# A minibinder on the helical face of a Toprim protein

The surface our binder covers is a mostly helical patch on an archaeal Toprim protein. Lysines and arginines give it a positive charge, and among them lie small polar groups, aliphatic side chains and aromatic rings.

Target sequence: MSAKDNVEKIFKSLEYLKEKNRSIPIVVEGKNDIRALRRLSFEGEILQLHSRVTIEKFCRNISINHKEVILLLDWDSKGKRLTASLIRHLNSYEVKTDLDFWKLCFSMVSQMSNVESLPSVFYRLASGSGASPHT

Starting minibinder, 68 residues: NGFEDYSEVTLLAARTLPPAELRREIERIESSRDRRRLLDFARRNVPDPDRAYRDFVAALEEILAAAE

Predicted starting complex, target first:
């Protein structure tokens, strides 16, 4: 698959995810990640982790109102461990997890590290594909 | 499916762990409580949950062996 095809696939998946987020919440690590997603024009519910709440309690609280969430945490060692823990605990409360976008980013961007950086990563990808940034 | 996603992400994380920490994680995953929970999780998601669980643990052990 060519680099141009990868960029097109990522941006199509990004648009799909924005539409899904209108009804399905996205779980992120913190406030900077929320800010980054708002810069990418995500308009739906975004839930952040809290240091004073256990993962189990966080997931239980999600299960009260949600049957599905999108997981979009960082790709570093800590982020991967949090992601695995969330999948396991949310499954125990019968909440479906959508990891498709996370996996796509990880597989197609060689230096993917954190969600906070997504606006700059996607801007660079769009510029390399010939898309013109607006001034 | 959720069990495959859990397994994939856990294996990716395991490649970044020091051997002593990875060994402790494998011991936790193989404890009777966590084993039962993971088998129940696999049963909701895959047709052969016992094989899926064994393959997952074997993959973790391969990563540990390579790191030691």
């Amino acid at each position: 698959m060519s680099a141009k095809d990868n960029v097109e696939k990522i941006f199509k998946s990004l648009e799909y995810l924005k539409e899904k987020n209108r009804s399905i919440p996205i779980v992120v690590e913190g406030k900077n990640d929320i800010r980054a997603l708002r810069r990418l024009s995500f308009e739906g519910e975004i839930l952040q982790l809290h240091s004073r709440v256990t993962i189990e309690k966080f997931c239980r609280n999600i299960s009260i109102n949600h049957k599905e969430v999108i997981l979009l945490l960082d790709w570093d060692s800590k982020g991967k461990r949090l992601t695995a823990s969330l999948i396991r605990h949310l499954n125990s409360y019968e909440v479906k997890t959508d990891l498709d976008f996370w996996k796509l980013c990880f597989s197609m961007v060689s230096q993917m590290s954190n969600v906070e950086s997504l606006p700059s990563v996607f801007y660079r990808l769009a510029s390399g594909s010939g898309a013109s940034p607006h001034t | 499916n959720g069990f495959e996603d859990y397994s994939e992400v856990t294996l990716l994380a395991a490649r970044t762990l020091p051997p002593a920490e990875l060994r402790r994680e494998i011991e936790r995953i193989e404890s009777s409580r966590d084993r039962r929970r993971l088998l129940d999780f696999a049963r909701r998601n895959v047709p052969d949950p016992d094989r899926a669980y064994r393959d997952f643990v074997a993959a973790l052990e391969e990563i540990l062996a390579a790191a030691e």

The binder's first helix lies along the target's helix from S77 to R88 and reaches across to L99, W102, K103 and F106. Its third helix meets the target around N91. All structures and outcomes here come from computation, and none has been measured in an experiment.

Each mutant is built from the best design so far, the parent, and compared with it. Every changed position belongs to the binder.

## Along the first helix

Problem: Mutant 1 changes G to Y at position 2, Y to F at position 6 and T to N at position 16. G2 grazes the target's I87, Y6 rests against A84, I87 and R88, and T16 hydrogen-bonds to S77. Is this set predicted to be favourable or unfavourable for binding?

Solution: Strongly unfavourable, with no reliable bound arrangement predicted. Losing the hydroxyl at position 6 or 16 could matter, as could the added bulk at position 2.

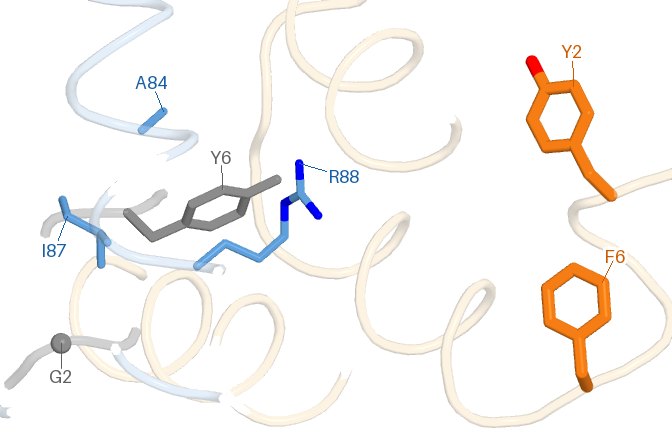
Y to F at position 6 and G to Y at position 2 on the parent's pose, with old side chains gray, new ones orange and the target's A84, I87 and R88 blue. Here and below, any dashes link polar atoms that lie close in one sampled model; the description keeps to bonds found in a majority of the models.

Problem: Mutant 2 changes T to S at position 10 and D to E at position 50. T10 brushes the target's A84, while D50, in the fourth helix, has no lasting contact. Does the pair reduce predicted affinity?

Solution: No, predicted affinity increases, and this becomes the parent. S10 still brushes A84 and E50 stays out of contact, while the binder's L17 and F41 ease away from the target's R81 and I87, respectively. The contacts do not explain the gain.

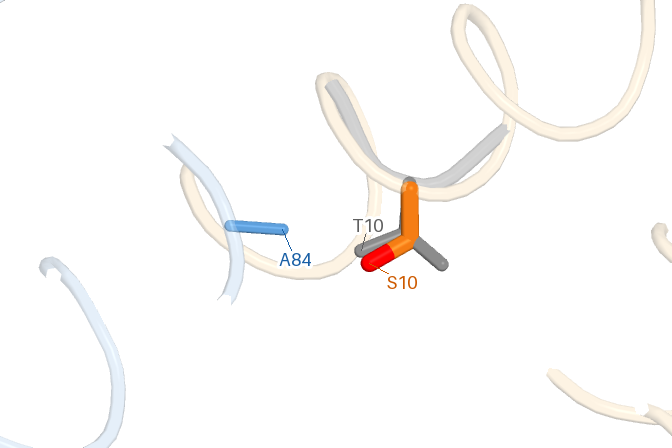
T to S at position 10, beside the target's A84.

Problem: Mutant 3 changes S to Y at position 10, A to E at position 20 and R to Y at position 37. S10 skims the target's A84, A20 in the second helix has no regular partner, and R37 in the third sits near the like-charged R88. Keep or toss, on predicted binding?

Solution: Toss; predicted binding worsens greatly, and no convincing complex forms. Removing a charge repulsion ought to help, so perhaps tyrosine is too large for the space beside A84.

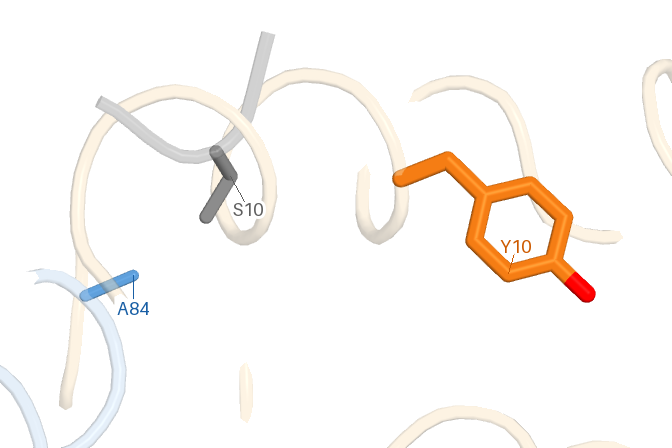
S to Y at position 10 on the parent's pose, beside the target's A84.

Problem: Mutant 4 changes V to F at position 9 and L to Y at position 17. V9 nestles among the target's K80, T83, A84 and W102, and L17, in a loop, lightly meets S77 and R81. After these changes, how well is the binder expected to bind?

Solution: Probably far less well than before, and its placement becomes uncertain. A hollow that suits valine may be too tight for a phenyl ring, although the loop change could contribute.

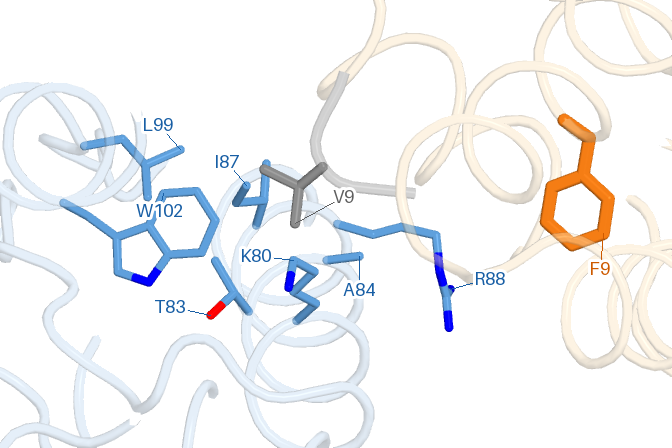
V to F at position 9 on the parent's pose, among target residues including K80, T83, A84 and W102.

Problem: Mutant 5 changes L to P at position 17 and N to H at position 45. L17 grazes the target's S77 and R81, and N45, in the third helix, hydrogen-bonds to N91. Is the prediction a stronger binder than the parent, or a weaker one?

Solution: A much weaker one, with no dependable predicted pose. Proline may restrict the loop, and histidine may not reproduce asparagine's hydrogen bond.

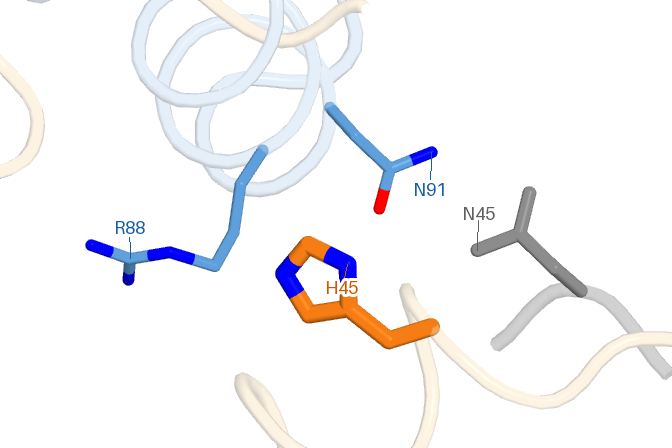
N to H at position 45 on the parent's pose, near the target's R88 and N91.

Problem: Mutant 6 changes S to Q at position 10 and T to I at position 16. S10 just reaches the target's A84, while T16 sits against S77 and hydrogen-bonds to it. Does this mutant lose predicted affinity?

Solution: Yes, much of the predicted affinity is lost, and the binder finds no clear position. Isoleucine lacks threonine's hydroxyl, a plausible cost at S77, and glutamine may crowd A84.

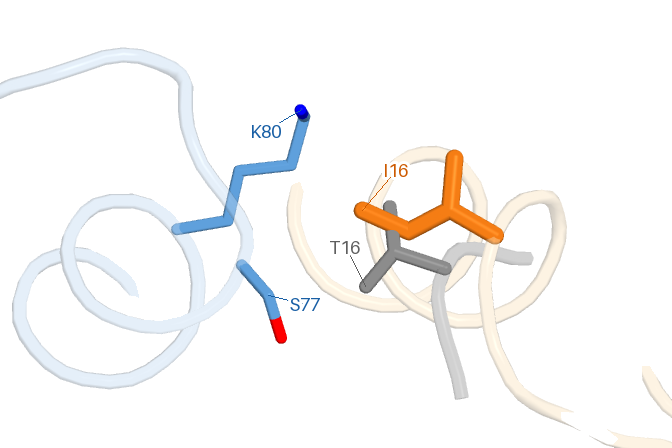
T to I at position 16, with the target's S77 and K80.

## Around the target's K80 and W102

Problem: Mutant 7 changes E to M at position 8, A to H at position 13 and R to Q at position 44. E8 forms a salt bridge with the target's K103, A13 touches K80, and R44 hydrogen-bonds to N91. Is the predicted effect on binding favourable or unfavourable?

Solution: The prediction is favourable, and all three changes pass into the new parent. M8 lies against the target's W102 and K103, H13 spans S77, K80 and R81, and Q44 keeps the bond to N91. Broader packing seems to outweigh the lost salt bridge, though no single change can take the credit.

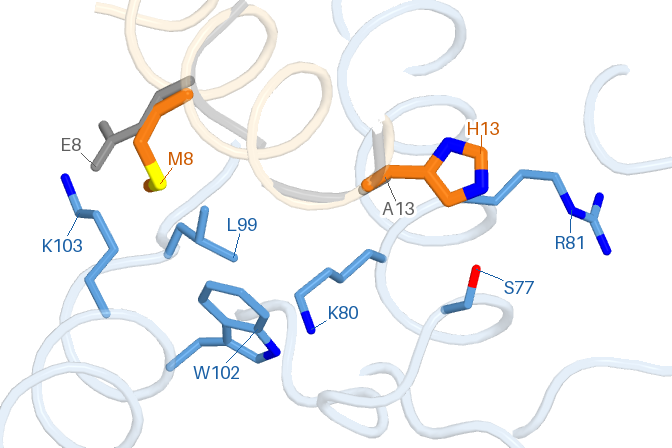
A to H at position 13 and E to M at position 8, with target residues including S77, K80, R81, W102 and K103.

Problem: Mutant 8 changes G to S at position 2, L to A at position 12 and R to D at position 36. G2 brushes the target's I87, L12 fits against K80, W102 and F106, and R36 has no persistent contact. Do these changes reduce predicted affinity?

Solution: Yes, predicted affinity falls sharply, leaving no trustworthy pose. Alanine is probably too short to cover the target's aromatic rings, though the other changes are not ruled out.

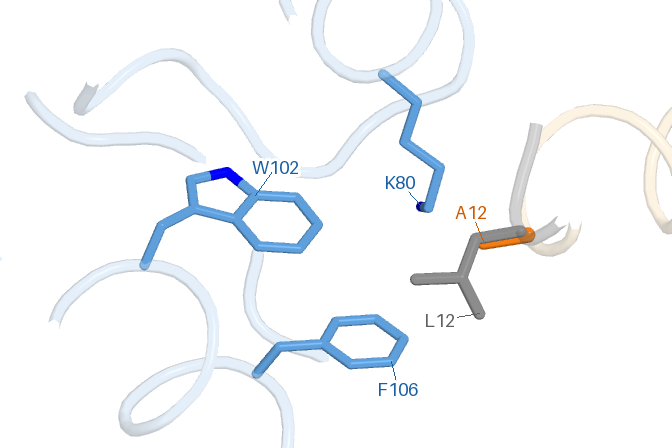
L to A at position 12 on the parent's pose, facing the target's K80, W102 and F106.

Problem: Mutant 9 changes G to W at position 2 and L to N at position 17. The old residues make only glancing contact, G2 with the target's I87 and L17 with S77. Going by predicted binding, keep or toss?

Solution: Toss; modelled binding worsens. The binder sits differently, with W2 against the target's W75, K80, F106 and V109, and N17 without a stable partner. Tryptophan may draw it into a less favourable arrangement.

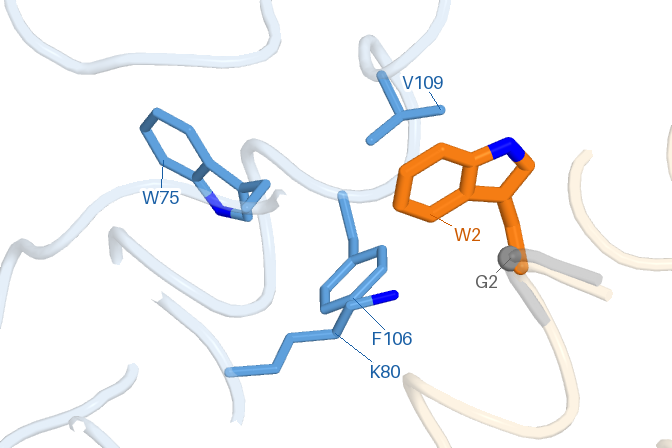
G to W at position 2, with the parent laid onto the new pose near the target's W75, K80, F106 and V109.

Problem: Mutant 10 changes M to Y at position 8 and L to M at position 12. M8 covers the target's W102 and K103, and L12 meets K80, W102 and F106. How well is the binder expected to bind afterwards?

Solution: Probably about as well as before, so the parent stays. Both new residues lose the target's W102 but keep their other partners. The binder's H13 gains a hydrogen bond to S77, while its Y6 slips off I87. Gains and losses may roughly cancel.

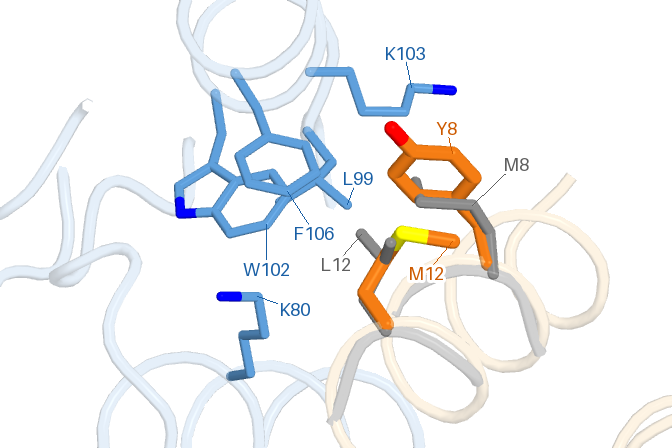
L to M at position 12 and M to Y at position 8, with the target's K80, L99, W102, K103 and F106.

Problem: Mutant 11 changes V to Y at position 9, T to H at position 16 and R to Y at position 37. V9 sits among the target's K80, T83, A84 and W102, T16 bonds to S77, and R37 neighbours R88. Which better describes the prediction, a stronger binder or a weaker one?

Solution: A far weaker one is predicted. Y9 leaves the target's K80 and extends to I87 and L99, H16 hydrogen-bonds to K80 instead of S77, and Y37 leans on R88. The binder's H13 trades packing for hydrogen bonding at S77, and its Y6 loses I87. The ring at position 9 may disturb how the helix seats, despite the new contacts.

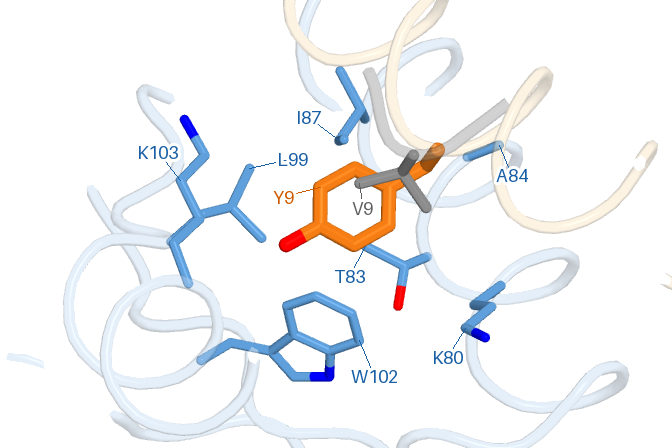
V to Y at position 9, among target residues including T83, A84, I87, L99 and W102.

## From the target's S77 across to N91

Problem: Mutant 12 changes G to P at position 2, H to Y at position 13 and Q to R at position 44. G2 skims the target's I87, H13 lies over S77, K80 and R81, and Q44 hydrogen-bonds to N91. Does this mutant lose predicted affinity?

Solution: No, it gains predicted affinity and becomes the parent. Y13 and R44 keep their predecessors' partners, P2 grazes the target's I87 and N91, and Y6 lets go of I87. The contacts alone say little about why. Tyrosine may cover the lysine and arginine side chains better, and proline may steady the start of the helix.

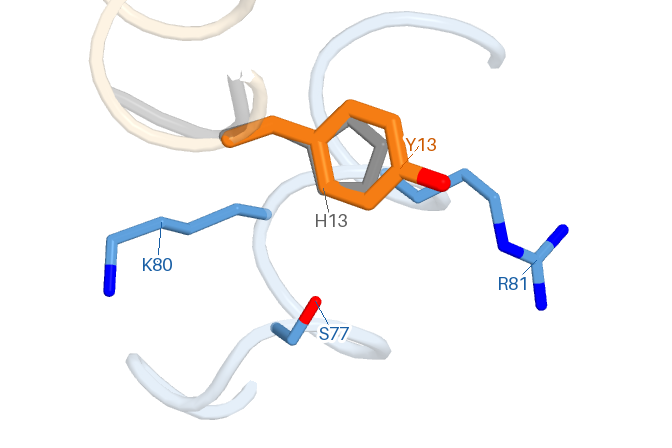
H to Y at position 13, against the target's S77, K80 and R81.

Problem: Mutant 13 changes D to N at position 5, V to L at position 9 and L to Q at position 12. D5 touches the target's L99 and forms a salt bridge with K103. V9 and L12 share K80 and W102, with V9 also on T83 and A84 and L12 on F106. Is this predicted to be favourable or unfavourable for binding?

Solution: Very unfavourable, and no credible complex is predicted. The changes remove a charge pair, enlarge a snug side chain and put a polar amide against aromatic rings, any of which could be responsible.

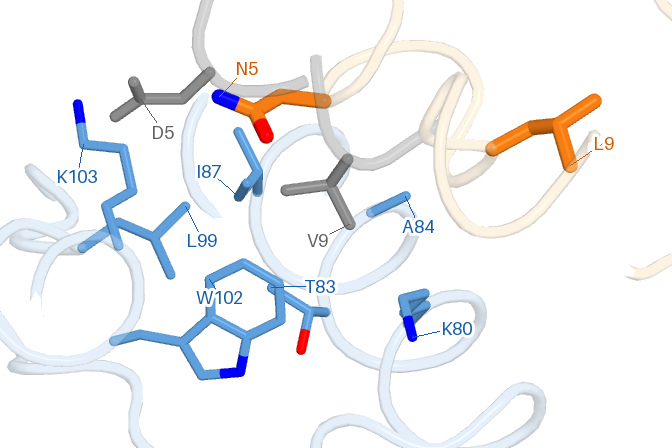
D to N at position 5 and V to L at position 9 on the parent's pose, with target residues including K80, A84, L99, W102 and K103.

Problem: Mutant 14 changes Y to Q at position 13 and R to A at position 51. Y13 covers the target's S77, K80 and R81, while R51, in the fourth helix, has no consistent contact. Does the pair reduce predicted affinity?

Solution: Yes, predicted affinity drops steeply. The binder shifts, Q13 holds no lasting contact, and T16 no longer presses against the target's S77. Loss of the ring is the likelier cause, though position 51 could act indirectly.

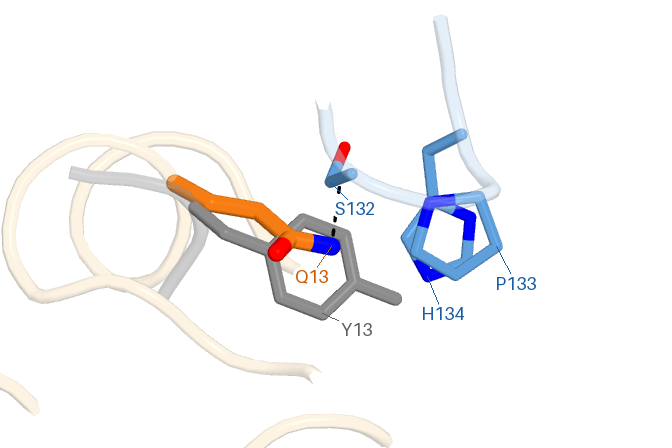
Y to Q at position 13, with the parent laid onto the new pose near the target's S132, P133 and H134.

Problem: Mutant 15 changes M to L at position 8, Y to E at position 13 and F to Q at position 41. M8 meets the target's W102 and K103, Y13 spans S77, K80 and R81, and F41, in the third helix, rests on R88 and N91. For predicted binding, keep or toss?

Solution: Toss; computed binding is far worse, with no well-defined pose. Glutamate might seem a natural match for this basic patch, but giving up both aromatic rings probably sacrifices too much packing.

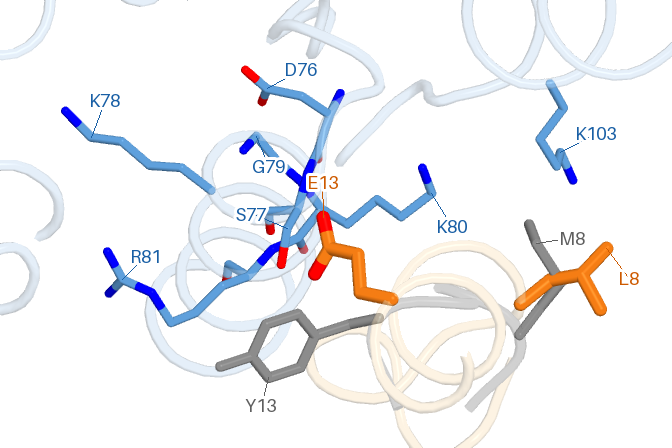
M to L at position 8 and Y to E at position 13 on the parent's pose, with the target's D76 through R81 and K103.

Problem: Mutant 16 changes P to F at position 2, D to W at position 5 and Y to D at position 13. P2 brushes the target's I87 and N91, D5 engages L99 and K103, and Y13 covers S77, K80 and R81. How well is this version expected to bind?

Solution: Probably far less well than the parent. F2 lies against the target's I87, N91, V95 and K96, and W5 against I87, L99, D100 and K103, without the salt bridge. D13 touches K80, hydrogen-bonds to S77 and pairs with R81, which also pairs with the binder's E21.

Meanwhile, the binder's Y6 loses R88, its V9 loses A84, and its T16 loses the hydrogen bond to S77. The new interactions appear to come at the expense of the central fit.

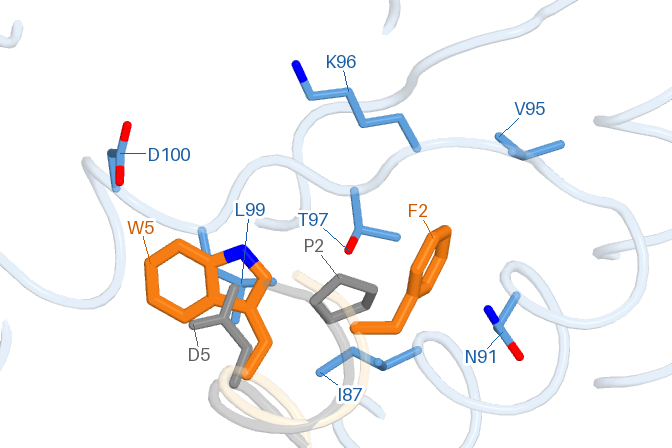
D to W at position 5 and P to F at position 2, with target residues including I87, N91, V95, K96 and L99.

Problem: Mutant 17 changes P to W at position 2, S to V at position 10 and R to L at position 44. P2 skims the target's I87 and N91, S10 grazes A84, and R44 hydrogen-bonds to N91. Is it modelled as a stronger binder or a weaker one?

Solution: It is modelled as much weaker. W2 settles against the target's N91, V95 and K96, V10 still grazes A84, and L44 only brushes N91. The binder's Y13 and T16 both loosen from S77. Bulk at one end of the helix may lift the other, and the missing hydrogen bond may add to the cost.

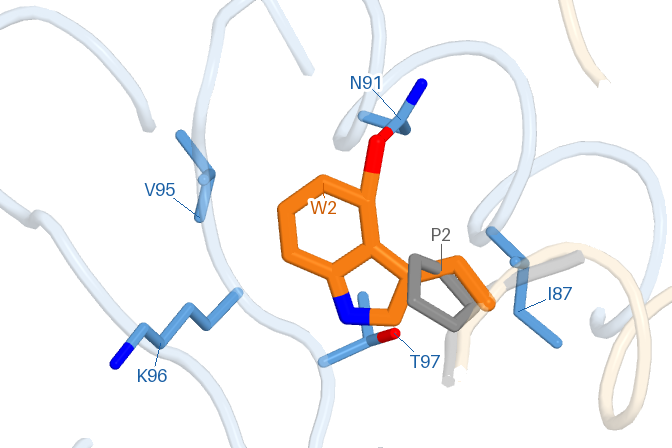
P to W at position 2, beside the target's I87, N91, V95, K96 and T97.

Problem: Mutant 18 changes Y to H at position 13, R to E at position 33 and L to M at position 60. Y13 lies across the target's S77, K80 and R81, while R33 and L60, in the third and fourth helices, have no regular target partners. Is predicted affinity lost?

Solution: Yes, the predicted loss is large, and the binder cannot be placed reliably. An earlier parent accommodates H13, so the contacts do not explain so big a drop. The other changes may affect the binder's own fold.

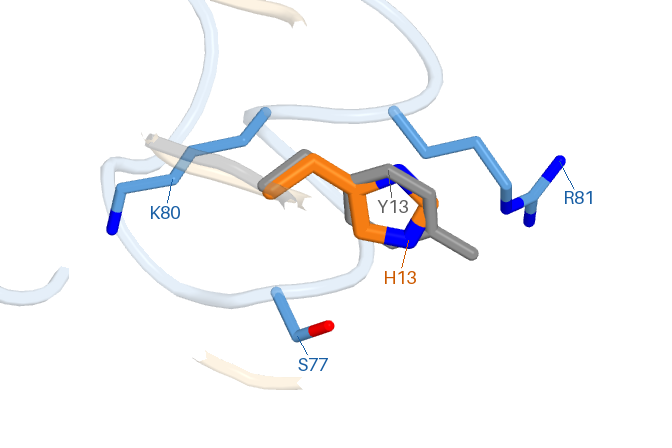
Y to H at position 13 on the parent's pose, with the target's S77, K80 and R81.

Problem: Mutant 19 changes M to Y at position 8 and F to D at position 41. M8 contacts the target's W102 and K103, and F41 leans on R88 and N91. Is the pair predicted to be favourable or unfavourable for binding?

Solution: The prediction is strongly unfavourable. Y8 retains only the target's K103, and D41 hardly reaches R88 and N91. Since Y8 also appears in the neutral mutant 10, suspicion falls on position 41, where a short acid seems a poor substitute for a ring, even beside an arginine.

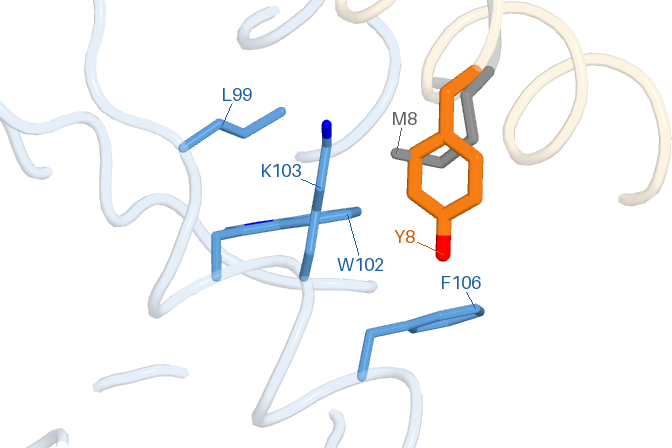
M to Y at position 8, with the target's L99, W102, K103 and F106.

## The interface as a whole

The best design is mutant 12, which has a confidently modelled interface and is predicted to bind far better than the start. It carries G to P at position 2, E to M at position 8, T to S at position 10, A to Y at position 13 and D to E at position 50. Position 44 is back to its original arginine.

Final sequence: NPFEDYSMVSLLYARTLPPAELRREIERIESSRDRRRLLDFARRNVPDPERAYRDFVAALEEILAAAE

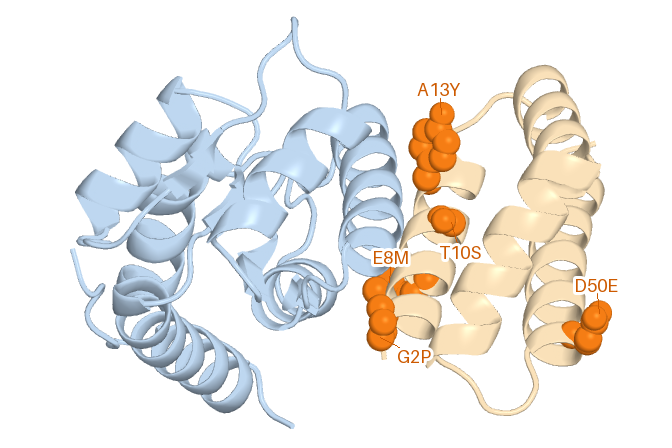
The whole final complex, with the target pale blue, the binder pale orange and the side chains that differ from the start as orange spheres.

What does this target want from a binder? Every mutant combines changes, so the preferences at single positions are inferences. The predictions favour a closely seated first helix, with a compact V9 among the target's K80, T83, A84 and W102. Beside it, they favour a leucine or perhaps methionine at position 12 against F106, a flexible hydrophobic residue at position 8 over W102 and K103, and an aromatic ring at position 13 across S77, K80 and R81.

Around that core, they favour an acid at position 5 for the target's K103, tyrosine at position 6 against A84 and R88, a small residue at position 10 and a hydroxyl at position 16 for S77. On the third helix, they favour a ring at position 41 against R88 and N91, with hydrogen-bonding side chains at positions 44 and 45 for N91.

The predictions argue against enlarging positions 9 and 10, shortening position 12 or making it polar, and placing large aromatics at position 2. Despite the target's positive charge, they also argue against trading the rings at positions 13 and 41 for acids.